Designing a Minibinder for a GNAT Family Acetyltransferase

The target is an acetyltransferase (GNAT) family protein from Eubacteriales.

Target sequence: MSITIYNDCDEQEFINSVRINGLLKHNMKRTNGKLKVPDIEFTNIARNDKGDIVGGVSGSTYLSSLEVEVLWVQEAYRGQKIASRLLEVIEHQAITAGCQIAHLTTYSFQAPLFYQKQGYVICGEVDGFPDDIRLYTLKKQL

Starting binder sequence: MKIELKNANILEYDDQTIVILLFEVDGEFAVHAFAYVDKEKEVSYSFSKIDPKINKVYPFGKNDEELREEVEKVIKEYLKKEGLI

Co-folded model of the target and the binder:
Amino acid sequence: MSITIYNDCDEQEFINSVRINGLLKHNMKRTNGKLKVPDIEFTNIARNDKGDIVGGVSGSTYLSSLEVEVLWVQEAYRGQKIASRLLEVIEHQAITAGCQIAHLTTYSFQAPLFYQKQGYVICGEVDGFPDDIRLYTLKKQL
Amino acid sequence: MKIELKNANILEYDDQTIVILLFEVDGEFAVHAFAYVDKEKEVSYSFSKIDPKINKVYPFGKNDEELREEVEKVIKEYLKKEGLI
């Protein structure tokens, strides 16, 4: 029996064979169906009085956890607690959906101190990036 | 149609109140909702459907107008009960 590796595959065929019928089934079996929060994507935006988007937050849930994926506020609107309000909203969305923990990653040049002020703690890091950049993993009990 | 409130959280800010709600509909799917209550107590909404069989979130579409109306009624009753409108 021989195995050949290709770099060309129908996208839907990969999704069905590898993601859905492979990894997802494995994960559902390994958790014995005990995690009840569905995979939900959350997106929230902040708008100014003119209706312009000045910031936003996005994240998704899995295994009763929220991963915060994006949090950004335009520089001109910083210092008004918009970022902390956006983060609080997505955390409460996750709480409402049954999540027990939130986690995220941020680079050392981004805003690790901001998340720590919001109750996140550093629980891991990756080094080896240029210019002594580090990637931090942070978590918060919800 | 049977709409059951499963959870709710209230976030109060100076310029608005945001109410985040989770409903179960007919025991078949979930609706995740926002109610935005402004300083004049006018309410606007945002809705998503959650299909638990395939773990996928759908926005409300053309065929969801009845569902939207029914969920809005339940949300308004909740907001009145909580003194938010």

Every structure and binding outcome described here is predicted by computation rather than measured.

Problem: What does D15→W + I50→F do to the starting binder's predicted affinity?

Solution: It reduces it sharply, so the starting design remains the incumbent. There, loop residue D15 forms a salt bridge with target R85, and I50 on strand 4 rests against target P38 and I40. The mutant cannot be placed reliably, so the lost charge and the added bulk are only possible causes.

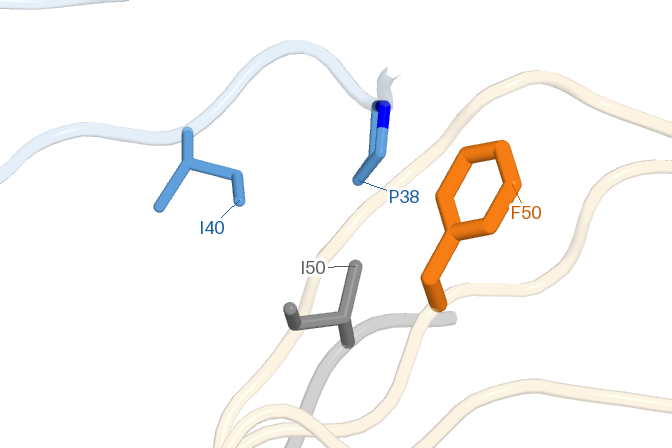
I50→F beside target P38 and I40, with the old side chain gray, the new one orange and target residues blue. Throughout, dashed lines are the polar contacts of just the one model drawn; only those that persist from model to model count as bonds in the text.

Problem: For predicted binding, is F34→Q + V57→S an upgrade or a downgrade?

Solution: A large upgrade, and both mutations enter the incumbent. On strand 3, F34 lies against target V89 and Q93, whereas Q34 touches and hydrogen-bonds to Q93. On strand 5, S57 keeps valine's contact with target I40 and adds hydrogen bonds to the backbone of target D39, including through its own backbone. Binder N55 also gains a backbone bond to D39, and binder H32 bonds to the backbone of target Q93. Better pairing of polar groups probably helps, though neither mutation is tested alone.

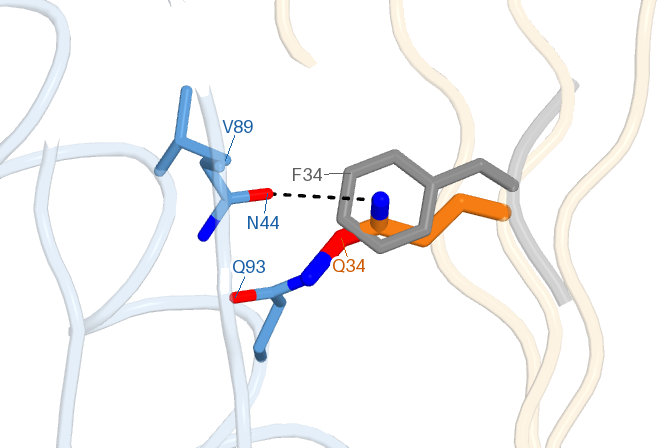
F34→Q with target N44, V89 and Q93.

Problem: Is I18→M + L21→T expected to improve binding?

Solution: No, predicted binding is far worse. In the incumbent, I18 and L21 on strand 2 only graze target V89 and T96, respectively. The mutant has no dependable placement, and such marginal contacts do not explain the drop.

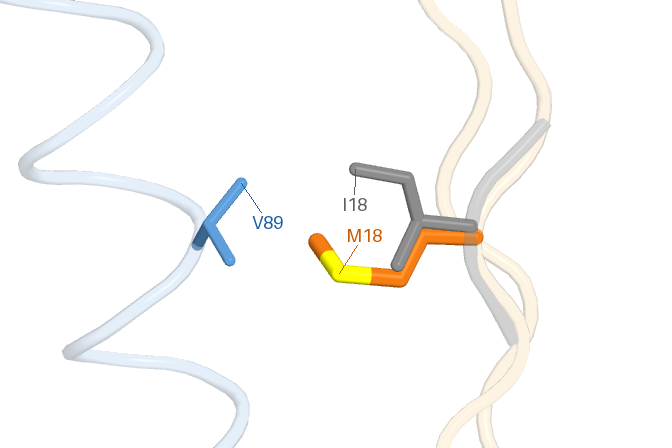
I18→M near target V89, with the mutant overlaid on the incumbent's pose.

Problem: Is Y36→H + S57→D deleterious to modelled binding?

Solution: Yes, and the incumbent stays. Y36 on strand 3 skims target N44, but neither H36 nor D57 holds a stable contact. Serine's bonds to target D39 disappear, and aspartate may be repelled by that acidic residue. The binder also shifts: its H32 leaves target F42 and Q93 for I40, while its S48 meets F42.

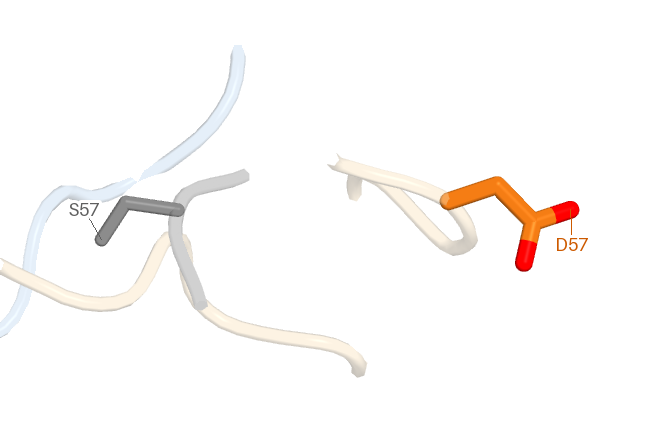
S57→D, with the incumbent overlaid on the mutant's pose and no target residue near enough to draw.

Problem: Should I18→L + S57→V go into the next round?

Solution: No; it is predicted to undermine binding severely. L18 makes fuller contact with target V89, and V57 still touches target I40. However, binder positions 55 and 57 lose their hydrogen bonds to target D39, and binder H32 loses its bond to target Q93. This reversal suggests that serine supports the backbone pairing, although I18→L may share the blame.

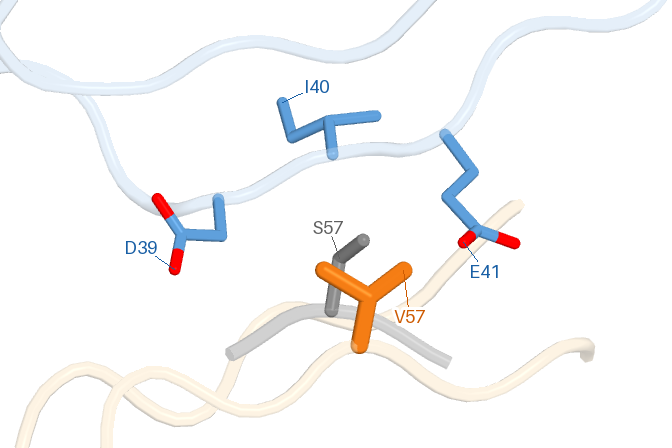
S57→V beside target D39, I40 and E41.

Problem: What does L22→F + H32→N do to computed affinity?

Solution: It leaves it about the same, and the incumbent is kept. H32 on strand 3 nestles against target F42, Q93 and A97 and bonds to the Q93 backbone, while the smaller N32 merely brushes target I40 and F42. On strand 2, F22 trades leucine's faint touch on target T96 for packing against A97. The gain may offset the loss.

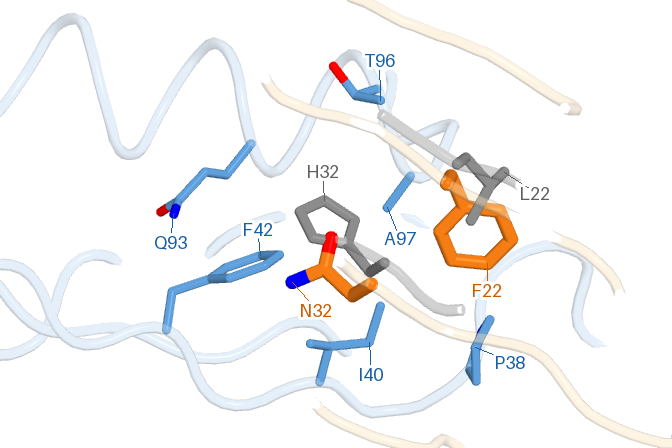
L22→F + H32→N among target P38, I40, F42, Q93, T96 and A97.

Problem: Is L11→Q + Y36→S an upgrade or a downgrade for expected binding?

Solution: A steep downgrade. The incumbent's L11 on strand 1 sits against E88, V89 and H92 of the target helix, while its Y36 hardly reaches target N44. The mutant's pose is uncertain, but replacing a well-packed leucine with polar glutamine seems the likelier cause.

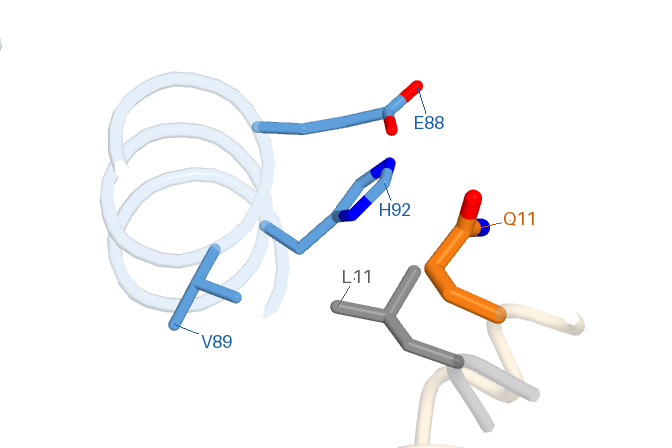
L11→Q with target E88, V89 and H92.

Problem: Does L11→Q + S57→K improve predicted binding?

Solution: No, it makes it much worse. These mutations replace both the leucine on the target helix and the serine bonded to target D39. Either could be costly, and without a trustworthy pose the contacts cannot say which.

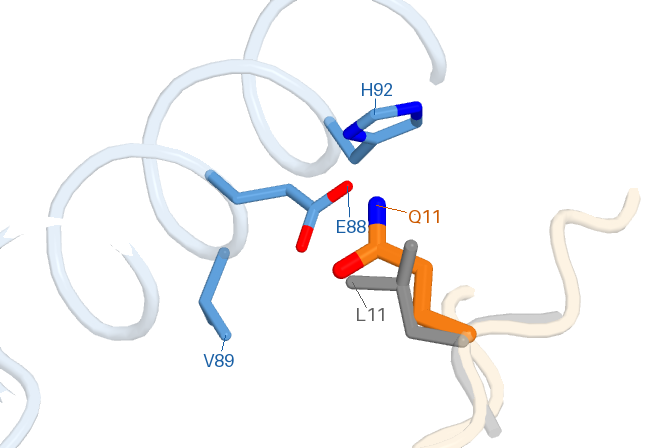
L11→Q overlaid on the incumbent's pose, beside target E88, V89 and H92.

Problem: Is H32→F + P52→Y deleterious to computed binding?

Solution: No; it is advantageous, and this mutant becomes the incumbent. F32 retains histidine's packing against target F42, Q93 and A97 and extends it to T96. Binder positions 32 and 34 both lose hydrogen bonds to Q93, so broader nonpolar contact apparently outweighs them. Loop position 52 has no lasting target contact as either proline or tyrosine, which points toward F32 without isolating its effect.

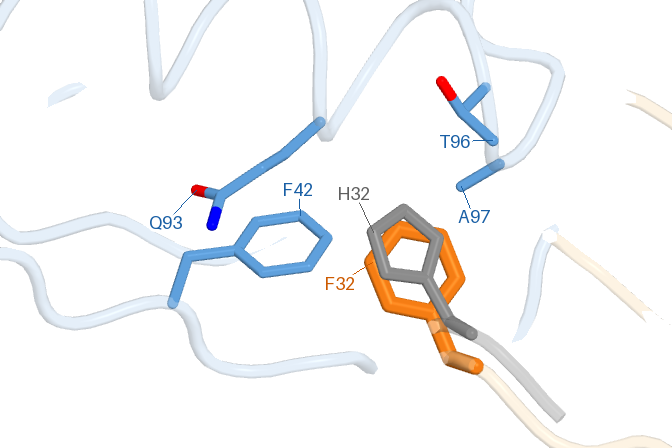
H32→F with target F42, Q93, T96 and A97.

Problem: Should D15→G + N55→K be carried forward?

Solution: No; it weakens predicted binding. On strand 5, K55 preserves asparagine's contact with target P38 and backbone bond to target D39, and adds a bond to the backbone of target L35. G15, however, gives up the salt bridge to target R85 and may loosen its loop, plausibly costing more than lysine adds.

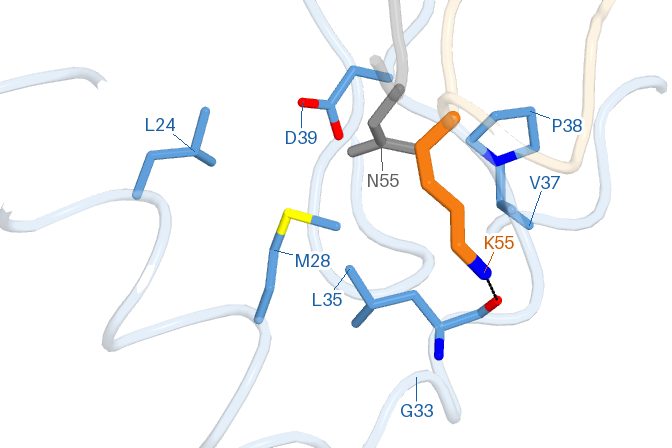
N55→K with nearby target residues, including L35, P38 and D39.

Problem: What does Y13→E + Q16→D do to modelled affinity?

Solution: It reduces it greatly. Y13 on strand 1 covers target R85 and V89 and hydrogen-bonds to target E88, whereas E13 offers only a salt bridge to R85. On strand 2, D16 loses glutamine's bond to R85. Binder Q34 regains its hold on target Q93, but binder D15 loses its salt bridge and S57 its backbone pairing with target D39. The clustered acids may compete for one arginine.

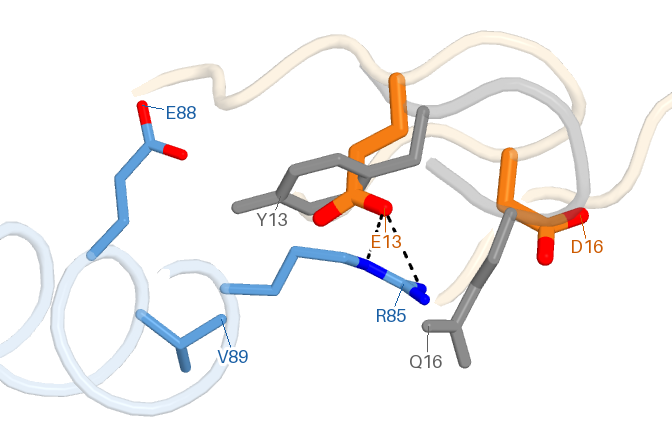
Y13→E + Q16→D beside target R85, E88 and V89.

Problem: For predicted binding, is Y13→E + I20→M an upgrade or a downgrade?

Solution: A downgrade. M20 on strand 2 meets target H92, Q93 and T96, just as isoleucine does. E13 again swaps tyrosine's contacts for a salt bridge to target R85, while binder D15 and Q16 let go of R85 and binder N9 loses its bond to T96. The new charge pair seems to displace existing interactions.

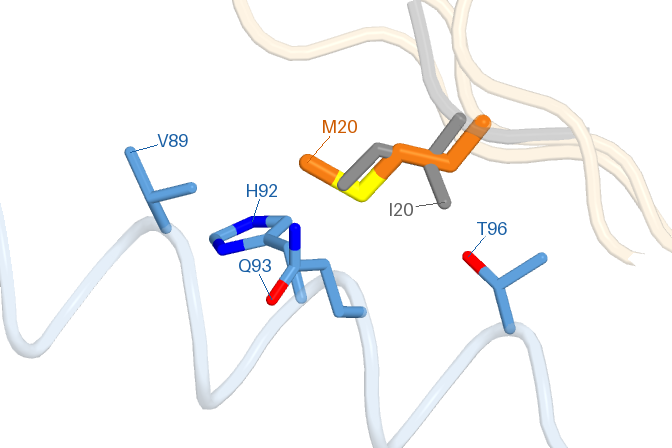
I20→M with target V89, H92, Q93 and T96.

Problem: Does N9→F + D15→E improve computed binding?

Solution: No, it makes it far worse. N9 on strand 1 leans on target H92 and hydrogen-bonds to target T96, a bond that a phenylalanine side chain cannot make. E15 keeps the charge that pairs with target R85 but lengthens its reach. No reliable pose emerges, so the cause remains unsettled.

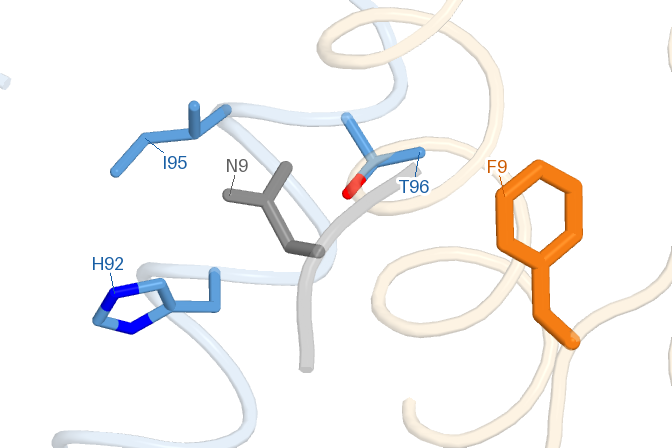
N9→F overlaid on the incumbent's pose, near target H92, I95 and T96.

Problem: Is Y13→L + I54→K deleterious to expected binding?

Solution: Yes, strongly. L13 only skims target R85, E88 and V89, and loop residue K54 loses isoleucine's slight contact with target L24. Binder Q16 loses its bond to R85, binder N55 changes how it bonds to target D39, and binder Q34 re-engages target Q93. Leucine, like glutamate, seems unable to replace tyrosine's broad ring and hydroxyl.

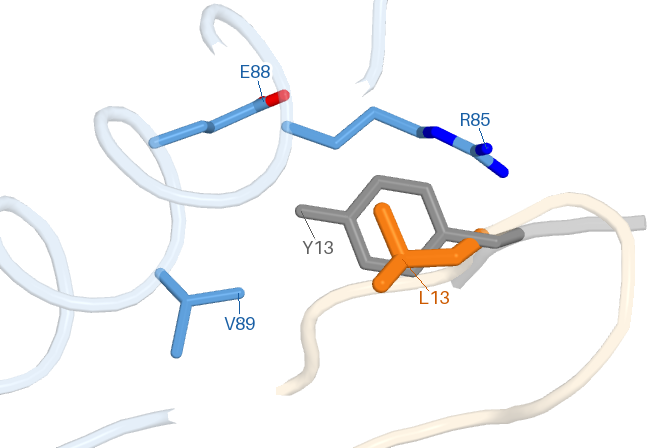
Y13→L beside target R85, E88 and V89.

Problem: Should L11→T + N55→V be adopted?

Solution: No; modelled binding falls steeply. V55 maintains the contact with target P38 and the backbone bond to target D39. T11 touches and hydrogen-bonds to target H92 but abandons E88 and V89. Binder N9 switches its bond from target T96 to H92, and binder Q34 bonds to target Q93. The new polar contacts apparently cannot repay the lost packing.

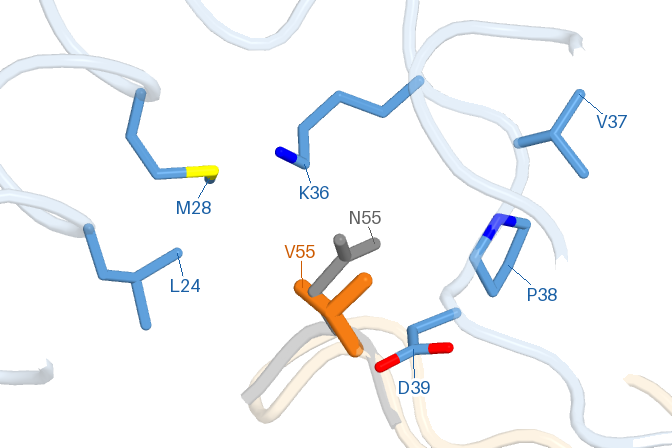
N55→V with nearby target residues, including V37, P38 and D39.

Problem: What does L11→Q + I50→Y do to predicted affinity?

Solution: It reduces it heavily. Like threonine, Q11 bonds to target H92 while losing E88 and V89. Y50 contacts target P38 and D39 instead of P38 and I40. Binder N55 loses its hold on P38 and D39, and binder N9 its bond to target T96, so damage to both patches probably contributes.

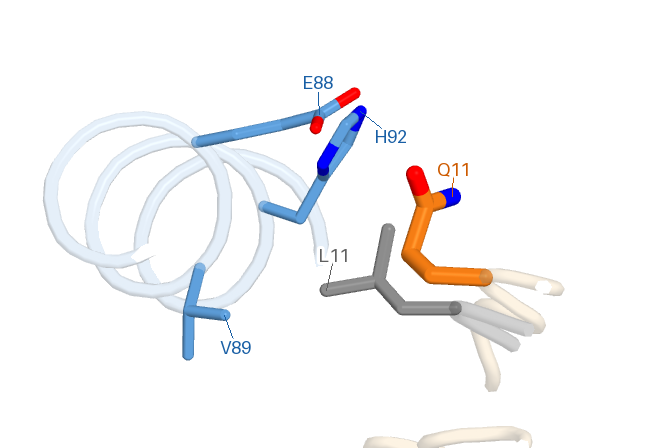
L11→Q near target E88, V89 and H92.

The best design overall carries H32→F + F34→Q + P52→Y + V57→S. It is predicted to bind far better than the start, with a confidently modelled interface.

Final binder sequence: MKIELKNANILEYDDQTIVILLFEVDGEFAVFAQAYVDKEKEVSYSFSKIDYKINKSYPFGKNDEELREEVEKVIKEYLKKEGLI

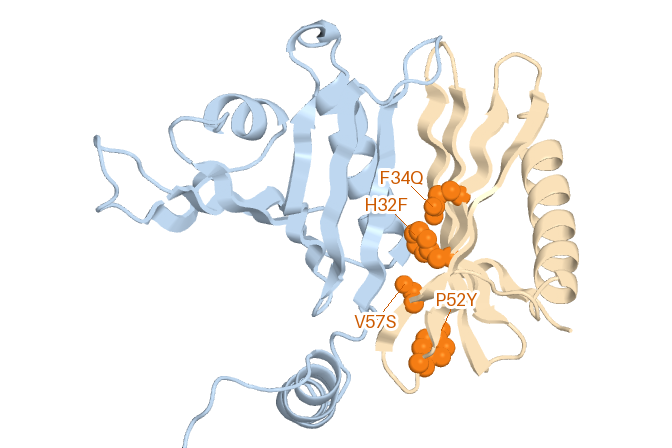
The final complex, with the target pale blue, the binder pale orange and side chains that differ from the start as orange spheres.

The predictions favor a binder that covers the target helix from R85 to A97 and pairs with the backbone at target D39. Along the helix, they favor nonpolar packing from binder L11 and I20, with aromatic F32 also reaching target F42. Around these sit polar contacts: binder N7 and N9 bond to target T96, acidic D15 and neutral Q16 engage target R85, and Y13 supplies both a ring and a bond to target E88.

At the target's P38 to I40 stretch, the favored binder has aliphatic I50, a backbone bond from N55, and small, polar S57. Binder Q34 and Y52 are retained without a clear role in the final interface.

The predictions disfavor polar replacements for L11, loss of Y13, extra acids around target R85, aromatics at binder position 50, and valine or charged residues at 57. Because the mutations come in pairs, each preference for a single position remains an inference.